Substitutions in a minibinder against a Streptomyces DUF6879 protein

The target is a DUF6879 family protein from Streptomyces, possibly one domain of it. Its site consists of strands flanked by helices and loops, and the binder is a 63-residue miniprotein. All structures and binding changes here are a computational model's predictions, not experimental observations.

Target sequence: MPETYAPALVPERGERLVRETYRKDFRERSAALRDADSWKLERRQHFEEQGSPSRDALRRGDWEESLRLMHERGDALAAAAREDQRQGHAFHRVRVVEEPLTPYLQWELHSLRQQAQFGARVRVVSAESVAAVEQSGPLPELVVLGGRTLFNILYSDAGHPQGAIRFTEPDVVAEWEHYITSLYKSGEEIASYFERVVAHLPAPTRACRLDLAGLACPGTAPRRVVVGRHGSAMTPSSALRSTAPDPAP

Starting binder: MVSFADLSDEEIDKYLRGLARAYRFGNGDFDPHAEELLAAYARIAGESDPERRRRIREELAAI

The predicted pose of the binder on its target:
């Protein structure tokens, strides 16, 4: 069972870092890790991070190109995995998932499955399974580096990175690492979750013509599919009720 | 964009190690050339010929 109560996260016990300072500090601290593990708790269903050609293709609505670009980065992922192995470092991610999946999350789950093929340890936790601890608000975006540094990563409402609050007090870092570890233990391996939920889904940005009484578009995978690509599609809003001012997305 | 022309080999290795970890973590912005830089780093790691390694480092400096 995951913990029934999340630790406190008191901003005054940390140091606020603006985005550029956070990026440098994270890069330097993570590069120095040896014989130590890192843990990430990822709760948002949407991010507006930059710097991924695959994500850019997704923004353009080109799912096939997005997946092609994602798969081309295998050499980079292999190099990262060799470096982790050489340094005795393992990275763990707990991905909290709401269903139905946002387009970002559907795309990200492809990326996370690929990363797991190259040594990342990724488990999915349902948002329902943490609902009790989230009664006072969603779980934070967190990374713990080597049991010594905790970053609470900050985002705008739209999902743009805005720096972090860094914590280095040992009791704060240890409590959150233990909590993230407990969630990880309750999670489902990414390969299992992907096969069960994600592998059969149609392209996330394609307007599907399902309003034709269950007639599936031939080749609902991303292709030149007839029809819904140009915004003339009736909104699939009823299927995606999550676009209201509900939680992101 | 970081200019690799101003960095020692050790500083480049440390930067690429940190970049690789930041990339896998999805923390904050990726470097706009992160995947290209990591692919070049992978090529250096797999190359035993010193002259070819030097040429790959020159490609990094041009990014």
């Amino acid at each position: 069972m995951p913990e029934t109560y999340a630790p406190a996260l008191v901003p005054e016990r940390g140091e606020r870092l603006v985005r550029e300072t956070y990026r440098k500090d994270f890069r330097e601290r993570s590069a120095a890790l040896r014989d130590a593990d890192s843990w990430k708790l990822e709760r948002r269903q949407h991010f507006e991070e930059q710097g991924s050609p695959s994500r850019d293709a997704l923004r353009r609505g080109d799912w096939e190109e997005s997946l092609r670009l994602m798969h081309e980065r295998g050499d980079a992922l292999a190099a990262a995995a060799r470096e982790d192995q050489r340094q005795g470092h393992a990275f763990h991610r707990v991905r909290v998932v709401e269903e139905p999946l946002t387009p970002y999350l559907q795309w990200e789950l492809h990326s996370l499955r690929q990363q797991a093929q190259f040594g990342a340890r990724v488990r999915v936790v349902s948002a329902e399974s943490v609902a009790a601890v989230e009664q006072s608000g969603p779980l934070p975006e967190l990374v713990v580096l080597g049991g010594r540094t905790l970053f609470n990563i900050l985002y705008s409402d739209a999902g743009h990175p805005q720096g972090a609050i860094r914590f280095t007090e040992p009791d704060v870092v240890a409590e959150w690492e233990h909590y993230i570890t407990s969630l990880y233990k309750s999670g489902e391996e990414i390969a299992s979750y992907f096969e069960r939920v994600v592998a059969h889904l149609p392209a996330p940005t394609r307007a599907c013509r399902l309003d034709l009484a269950g007639l599936a578009c031939p080749g609902t995978a991303p292709r030149r599919v007839v029809v819904g690509r140009h915004g003339s599609a009736m909104t699939p809003s009823s299927a995606l009720r999550s676009t209201a001012p509900d939680p992101a997305p | 964009m970081v200019s690799f022309a101003d960095l020692s080999d050790e500083e480049i290795d440390k930067y690429l190690r940190g970049l690789a970890r930041a990339y896998r973590f999805g923390n904050g912005d990726f470097d706009p050339h992160a995947e290209e830089l990591l692919a070049a780093y992978a090529r250096i790691a797999g190359e035993s010929d010193p002259e070819r390694r030097r040429r790959i480092r020159e490609e990094l400096a041009a990014i």

On the target, Phe26, Phe91 and Val143 form a hydrophobic patch, with charged residues such as Lys40, Arg73 and Asp84 around the site. The binder approaches with its first helix, the following loop and its second helix. Each step is made on the best design so far, the incumbent, and compared with it.

Step 1 changes phenylalanine 25 to proline in the first helix and glutamate 35 to alanine in the second. The variant is scored, and the predicted verdict is inconsequential. Binder Phe25 lies in the hydrophobic patch; in a shifted pose, proline instead meets the target's Arg73, Leu77 and Gln115, while Ala35 only grazes target Arg73. The new contacts may offset the old. The starting design stays.

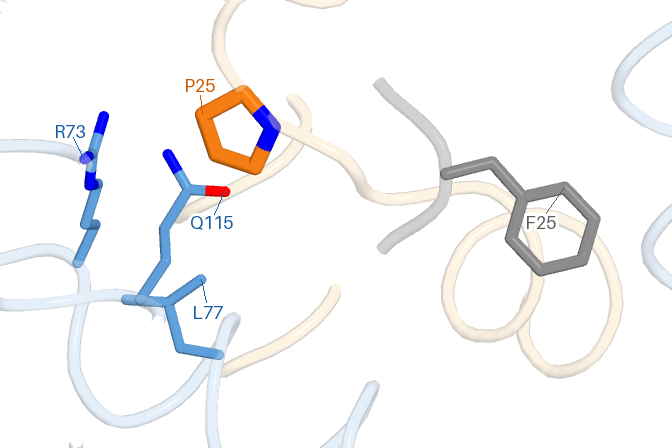
Phenylalanine 25 to proline near target Arg73, Leu77 and Gln115, with the old binder laid onto the new pose, the old side chain gray, the new one orange and target residues blue. These views use one predicted model apiece and draw its polar contacts as dashes; some don't hold up in repeat predictions, and the text doesn't count them.

Step 2 changes asparagine 27 to phenylalanine in the loop. When binding is assessed, the variant is predicted to bind more strongly than the incumbent. Asparagine touches target Phe26 and hydrogen bonds to target Lys40. With a shift in pose, phenylalanine gives up that bond but reaches the target's Val143 and Ile153 as well as Phe26. Covering more nonpolar surface probably outweighs the lost bond. This variant becomes the incumbent.

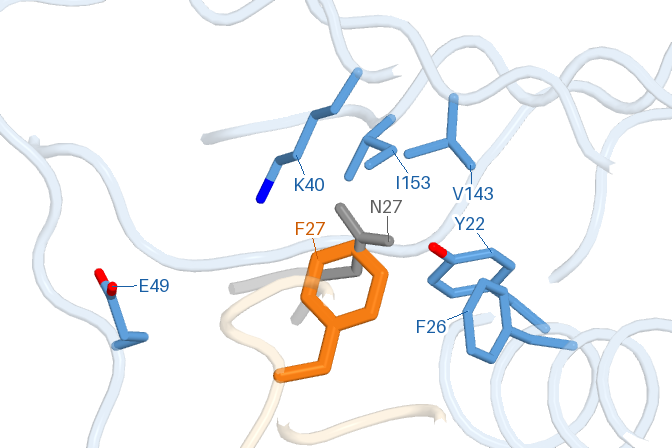
Asparagine 27 to phenylalanine among target Phe26, Lys40, Val143 and Ile153.

Step 3 changes glycine 28 to proline, also in the loop. The model estimates that binding is essentially unchanged. Glycine has no lasting contact, whereas proline rests against the target's Gly51 and Ser52. The ring seems to fit while adding little, and it is not adopted here.

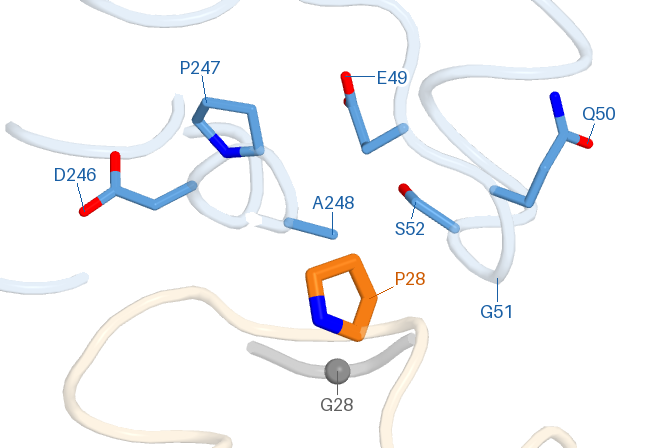
Glycine 28 to proline beside target Gln50, Gly51 and Ser52.

Step 4 changes tyrosine 15 to phenylalanine and phenylalanine 25 to isoleucine, both in the first helix. In predicted binding, the pair makes the binder inferior to the incumbent. The pose shifts, and binder Phe15 merely brushes target Arg27. Ile25 keeps the target's Phe26, Phe91 and Val143 but loses Ser38, His89 and Leu145. The smaller, branched side chain may fill the patch less well, though neither substitution is isolated.

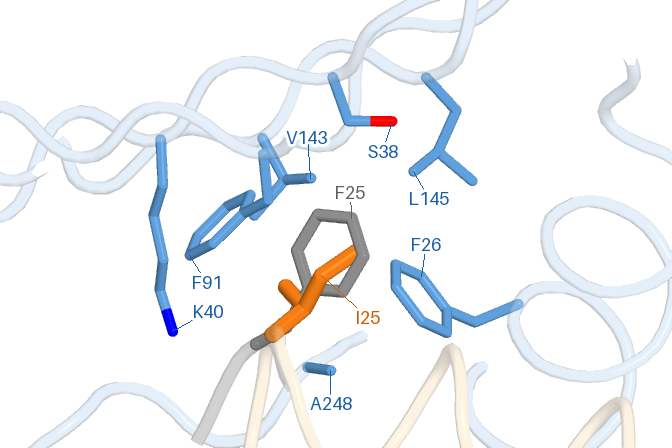
Phenylalanine 25 to isoleucine among target Phe26, Ser38, Phe91 and Val143.

Step 5 places glutamate 35 to leucine in the binder's second helix, which weakens predicted binding. Glutamate lies against the target's Arg73 and Ala76, and leucine retains only Arg73. Removing a negative charge beside arginine may contribute, although alanine was tolerated here in the paired change and shifted pose of step 1.

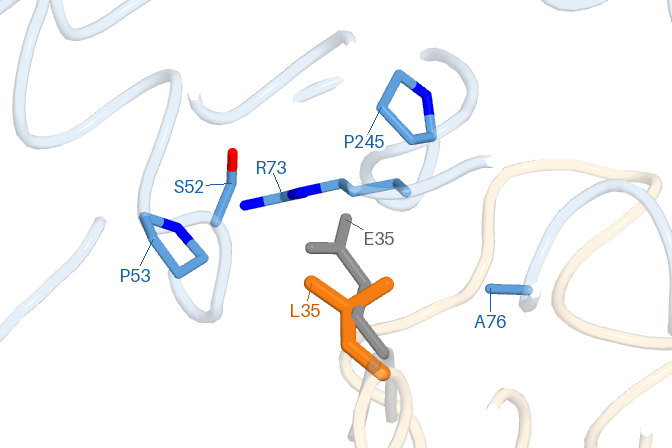
Glutamate 35 to leucine near target Arg73 and Ala76.

Step 6 changes arginine 24 to lysine in the first helix, with aspartate 29 to glutamate and phenylalanine 30 to glutamine in the loop. The computed verdict is strongly detrimental. Lys24 preserves the salt bridge to target Asp84 but loses arginine's hydrogen bond to the backbone of target Phe118. Glu29 loses the salt bridge to target Arg19, and Gln30 makes only faint contact where phenylalanine lay along the target's Arg23, Phe26 and Arg27. Keeping the same charges apparently does not guarantee the same geometry, but the cost cannot be apportioned.

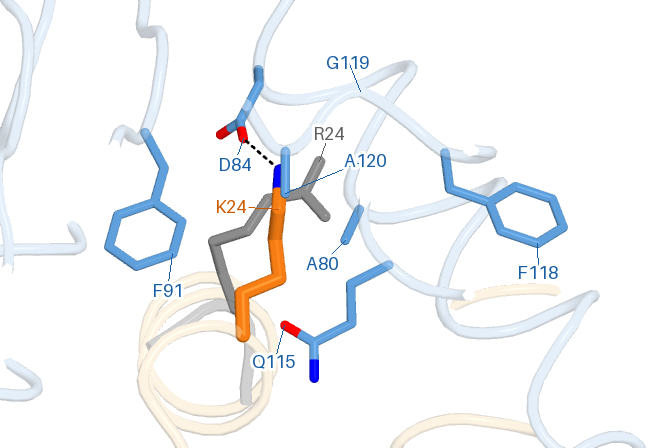
Arginine 24 to lysine near target Asp84, Phe91 and Phe118.

Step 7 changes glycine 28 to proline and phenylalanine 30 to glutamine in the loop, and alanine 34 to glycine in the second helix. The variant is expected to bind more strongly than the incumbent. In a shifted pose, binder Pro28 touches target Gly51, and Gln30 lies against target Arg23 while hydrogen bonding to target Arg27. Position 34 has no lasting contact either way. A polar amide plausibly suits these arginines, yet glutamine was also present in step 6 and proline alone was neutral, so credit belongs to the combination. All three are carried forward.

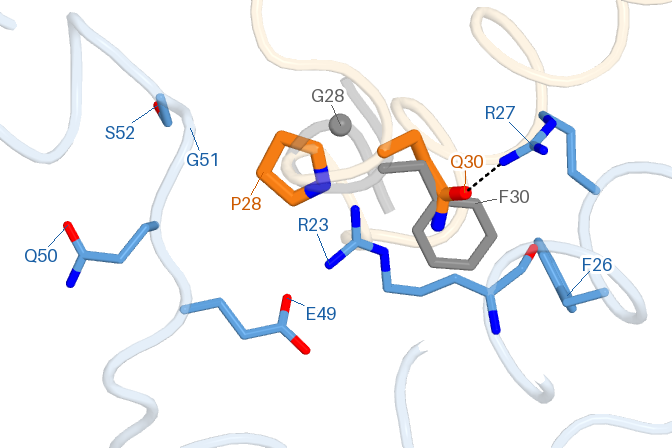
Phenylalanine 30 to glutamine and glycine 28 to proline near target Arg23, Arg27 and Gly51.

Step 8 changes arginine 17 to valine in the first helix, with leucine 38 to isoleucine and alanine 42 to glycine in the second. The model estimates that binding is diminished. Val17 still touches the target's Ala31 and Glu83, but cannot make arginine's backbone hydrogen bond to the former or salt bridge to the latter. Ile38 settles against target Ala76, which Gly42 leaves. Lost polar contacts and a helix loosened by glycine could both contribute.

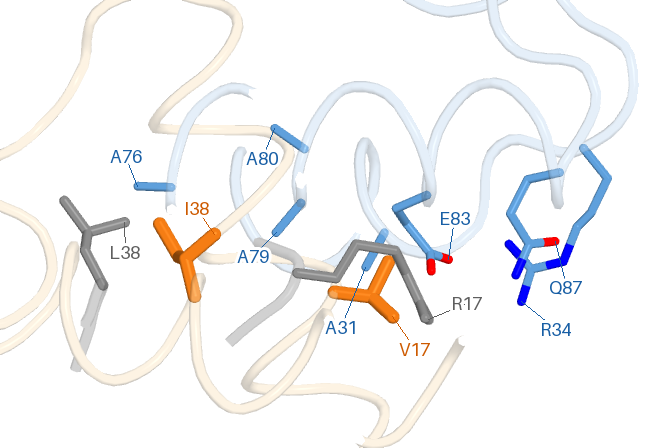
Arginine 17 to valine and leucine 38 to isoleucine near target Ala31, Ala76 and Glu83.

Step 9 changes arginine 17 to serine, phenylalanine 25 to tryptophan and leucine 38 to glutamate. In predicted binding, these make the binder far inferior to the incumbent. The model finds no reliable placement, so the new contacts are unknown. Tryptophan may overfill the hydrophobic patch, and serine is probably too short to reach target Glu83.

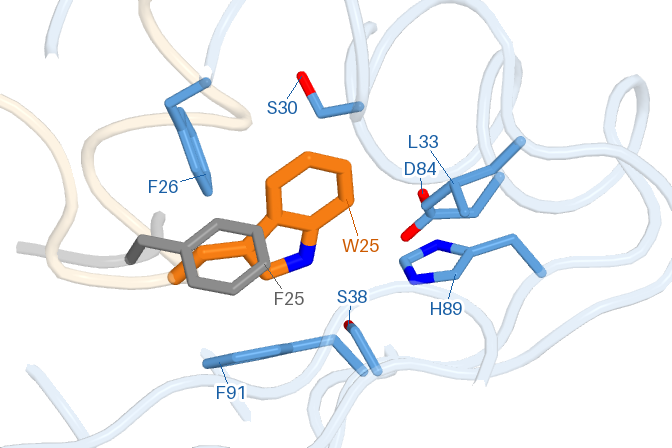
Phenylalanine 25 to tryptophan near target Phe26, Ser38, His89 and Phe91.

Step 10 introduces arginine 17 to histidine, glycine 18 to valine and glutamate 35 to methionine, which greatly weaken predicted binding. The binder adopts a different pose. His17 hydrogen bonds to the target's Ala31, Arg34 and Glu83, but Val18 has no lasting contact, and Met35 loses the salt bridge that glutamate now makes with target Arg73. Valine may crowd the spot where glycine skimmed the target's Ser30 and Ala31.

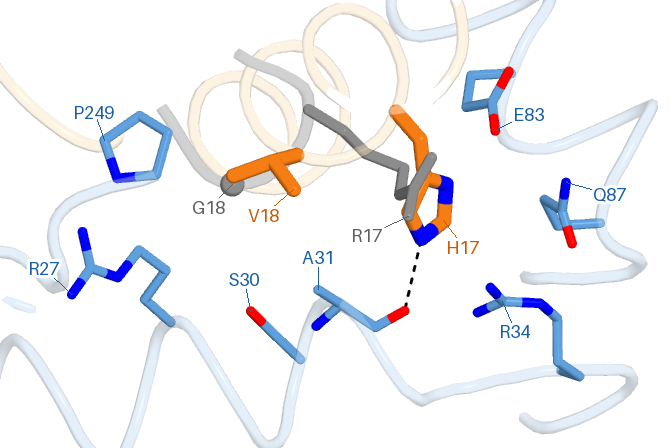
Arginine 17 to histidine and glycine 18 to valine near target Ser30, Ala31, Arg34 and Glu83.

Step 11 changes alanine 22 to tyrosine in the first helix, glycine 26 to leucine in the loop and alanine 45 to valine in the second helix. The predicted verdict is severely detrimental, and the binder cannot be placed with confidence. In the incumbent, Ala22 sits against target Phe26, Gly26 passes close to target Lys40 and Arg93, and Ala45 touches target Ala79. Added bulk at 22 or 26 may prevent a close approach.

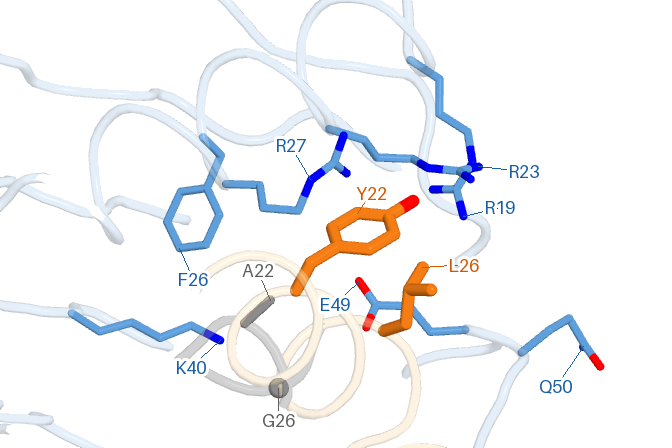
Alanine 22 to tyrosine and glycine 26 to leucine, laid onto the earlier pose near target Arg23, Phe26 and Lys40.

Step 12 changes alanine 20 to tyrosine, aspartate 29 to alanine and alanine 42 to lysine. The variant is predicted to bind much less strongly than the incumbent, and its placement is uncertain. The substitutions remove the loop's charged partner for target Arg19 and put large side chains where small ones faced the target's Ala80 and Ala76. Any of these could matter.

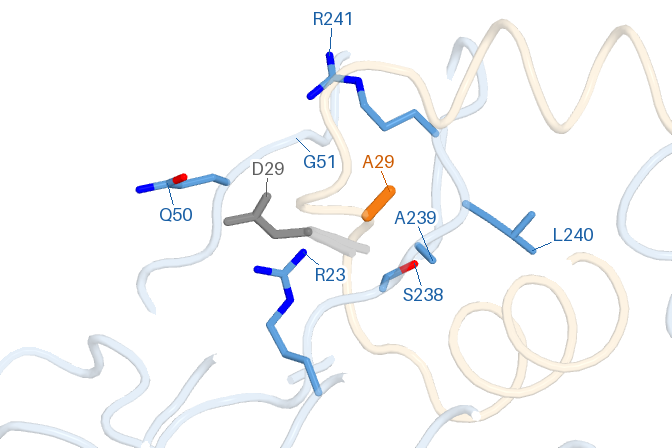
Aspartate 29 to alanine near target Arg23, Gln50 and Gly51.

Step 13 changes glycine 26 to histidine and aspartate 31 to valine in the loop, along with glutamate 35 to methionine. The model estimates that binding is sharply diminished and offers no dependable pose. Binder Asp31 had no lasting contact, while methionine cannot keep the salt bridge to target Arg73. As in step 11, position 26 may lack room for a side chain or need glycine's flexibility, but it is never varied alone.

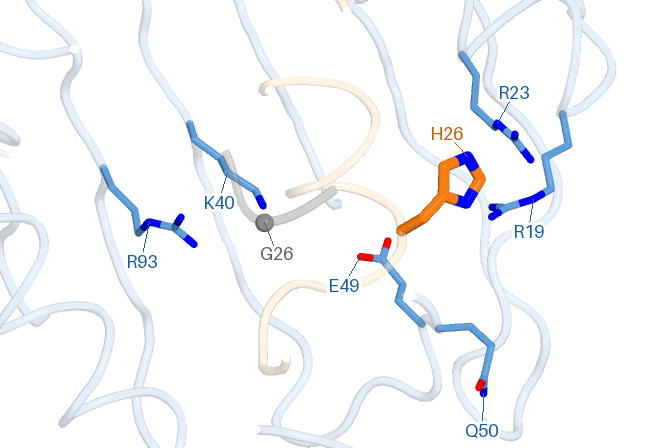
Glycine 26 to histidine, laid onto the earlier pose near target Lys40, Glu49 and Arg93.

Step 14 changes phenylalanine 25 to asparagine. In predicted binding, this makes the binder far inferior to the incumbent. Asparagine keeps target Phe91 but loses the target's Phe26, Ser38, Val143 and Leu145, and its backbone hydrogen bond moves from target Lys40 to Arg93. This isolated substitution suggests that, in this pose, the patch needs a sizeable nonpolar side chain.

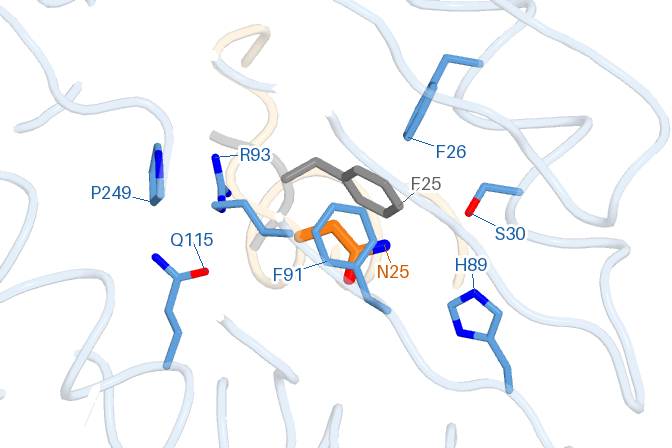
Phenylalanine 25 to asparagine near target Phe26, Phe91 and Arg93.

Step 15 puts alanine 39 to leucine and alanine 45 to leucine in the second helix, which strengthens predicted binding. Leu39 reaches target Arg73, where alanine had no lasting contact, and Leu45 extends from target Ala79 to Glu83. The leucines probably cover the nonpolar stems of these charged side chains, though their shares are unknown. The gain comes despite binder Arg17 losing its salt bridge to target Glu83. Both substitutions join the incumbent.

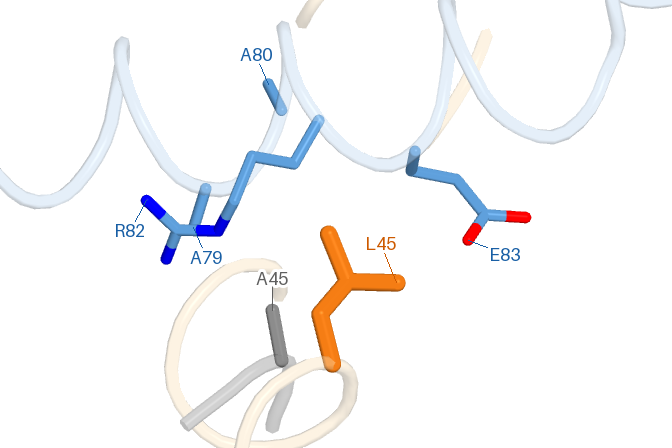
Alanine 45 to leucine beside target Ala79, Arg82 and Glu83.

Step 16 changes alanine 5 to leucine in the N-terminal loop, with lysine 14 to phenylalanine and tyrosine 15 to phenylalanine in the first helix. The computed verdict is strongly detrimental. Position 5 stays clear of the target, Phe14 spreads from target Ala31 onto Glu28 and Ala32, and Phe15 keeps target Arg27. These local contacts do not explain the loss. However, the pose shifts, and binder Arg21 loses contacts with the target's Ala31 and Asp84.

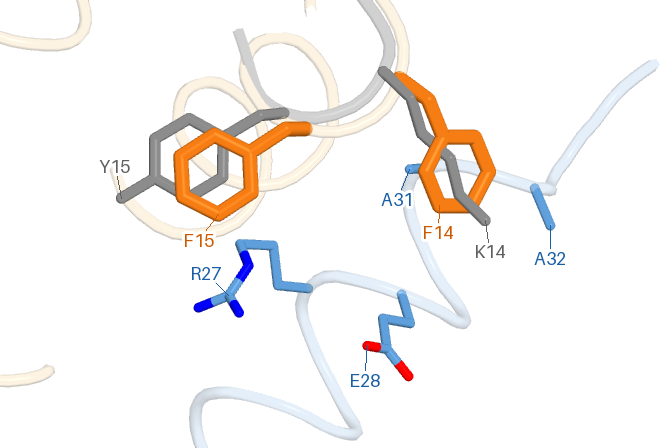
Lysine 14 to phenylalanine and tyrosine 15 to phenylalanine near target Arg27, Glu28, Ala31 and Ala32.

Step 17 changes alanine 42 to isoleucine in the second helix. The variant is expected to bind much less strongly than the incumbent. Alanine sits against target Ala76, whereas isoleucine meets target Ala79 and Arg82, and binder Arg21 loses hydrogen bonds to the target's Ala31 and Gln87. The branched side chain may disturb the fit between the helices. With the glycine and lysine variants, this suggests alanine is well sized here.

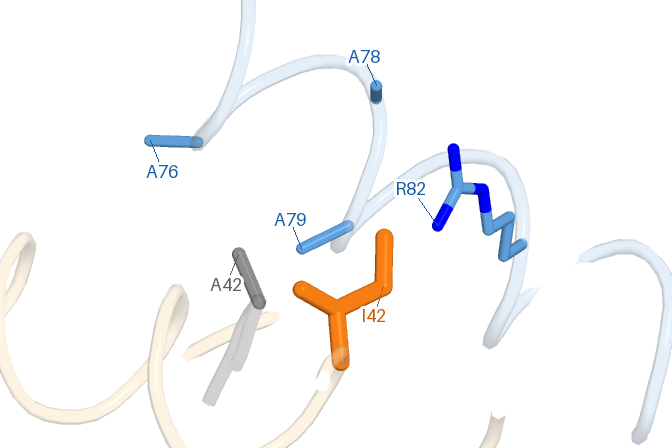
Alanine 42 to isoleucine near target Ala76, Ala79 and Arg82.

Step 18 changes arginine 21 to tyrosine and arginine 24 to asparagine in the first helix. The model estimates that binding is greatly diminished. Both arginines form salt bridges with target Asp84, and Arg21 also hydrogen bonds to the target's Gln87 and the backbone of Ser30, Ala31 and Leu33. In a shifted pose, Tyr21 covers similar ground without those bonds, and Asn24 offers Asp84 only a neutral hydrogen bond. Losing the charge pairing is a likely cause.

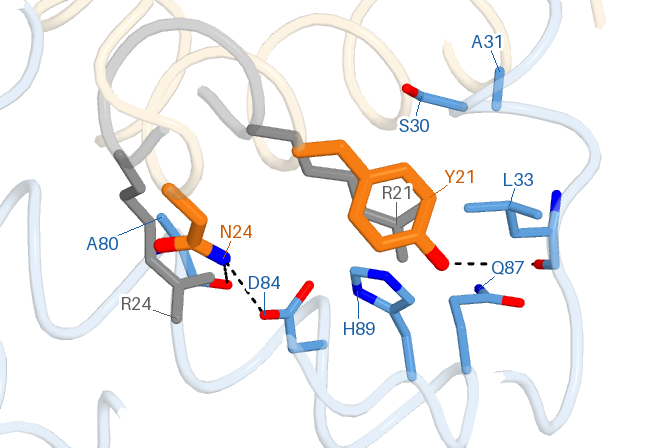
Arginine 21 to tyrosine and arginine 24 to asparagine near target Ser30, Ala31, Asp84 and Gln87.

The best design overall comes from step 15 and carries Phe27, Pro28, Gln30, Gly34, Leu39 and Leu45. It is predicted to bind far better than the start, with a confidently modelled interface.

Final binder: MVSFADLSDEEIDKYLRGLARAYRFGFPDQDPHGEELLLAYARILGESDPERRRRIREELAAI

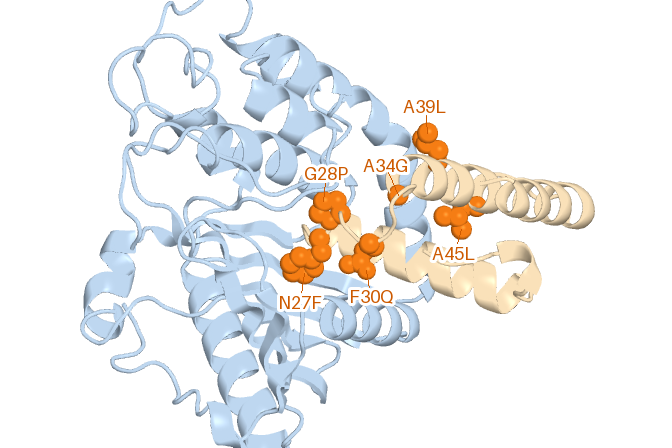
The final complex, with the target pale blue, the binder pale orange and side chains that differ from the start as orange spheres.

For this target, the predictions favor phenylalanines at binder positions 25 and 27, covering the hydrophobic patch around target Phe26 and Val143. These positions have the clearest support from single substitutions, although proline was tolerated at 25 in an early, shifted pose. Around that core, the favored binder has Arg21 and Arg24 facing target Asp84, Asp29 facing target Arg19 and Arg23, Gln30 facing target Arg27, and Glu35 facing target Arg73. Along its second helix, it has leucines at 39 and 45 with alanine between them at 42.

The predictions argue against a small polar residue at binder position 25, a bulky branched one at 42 and leucine at 35. Less certainly, because the substitutions came in groups, they also disfavor replacing the arginines at 21 and 24 or the aspartate at 29, and enlarging the small residues at 18, 20, 22 and 26.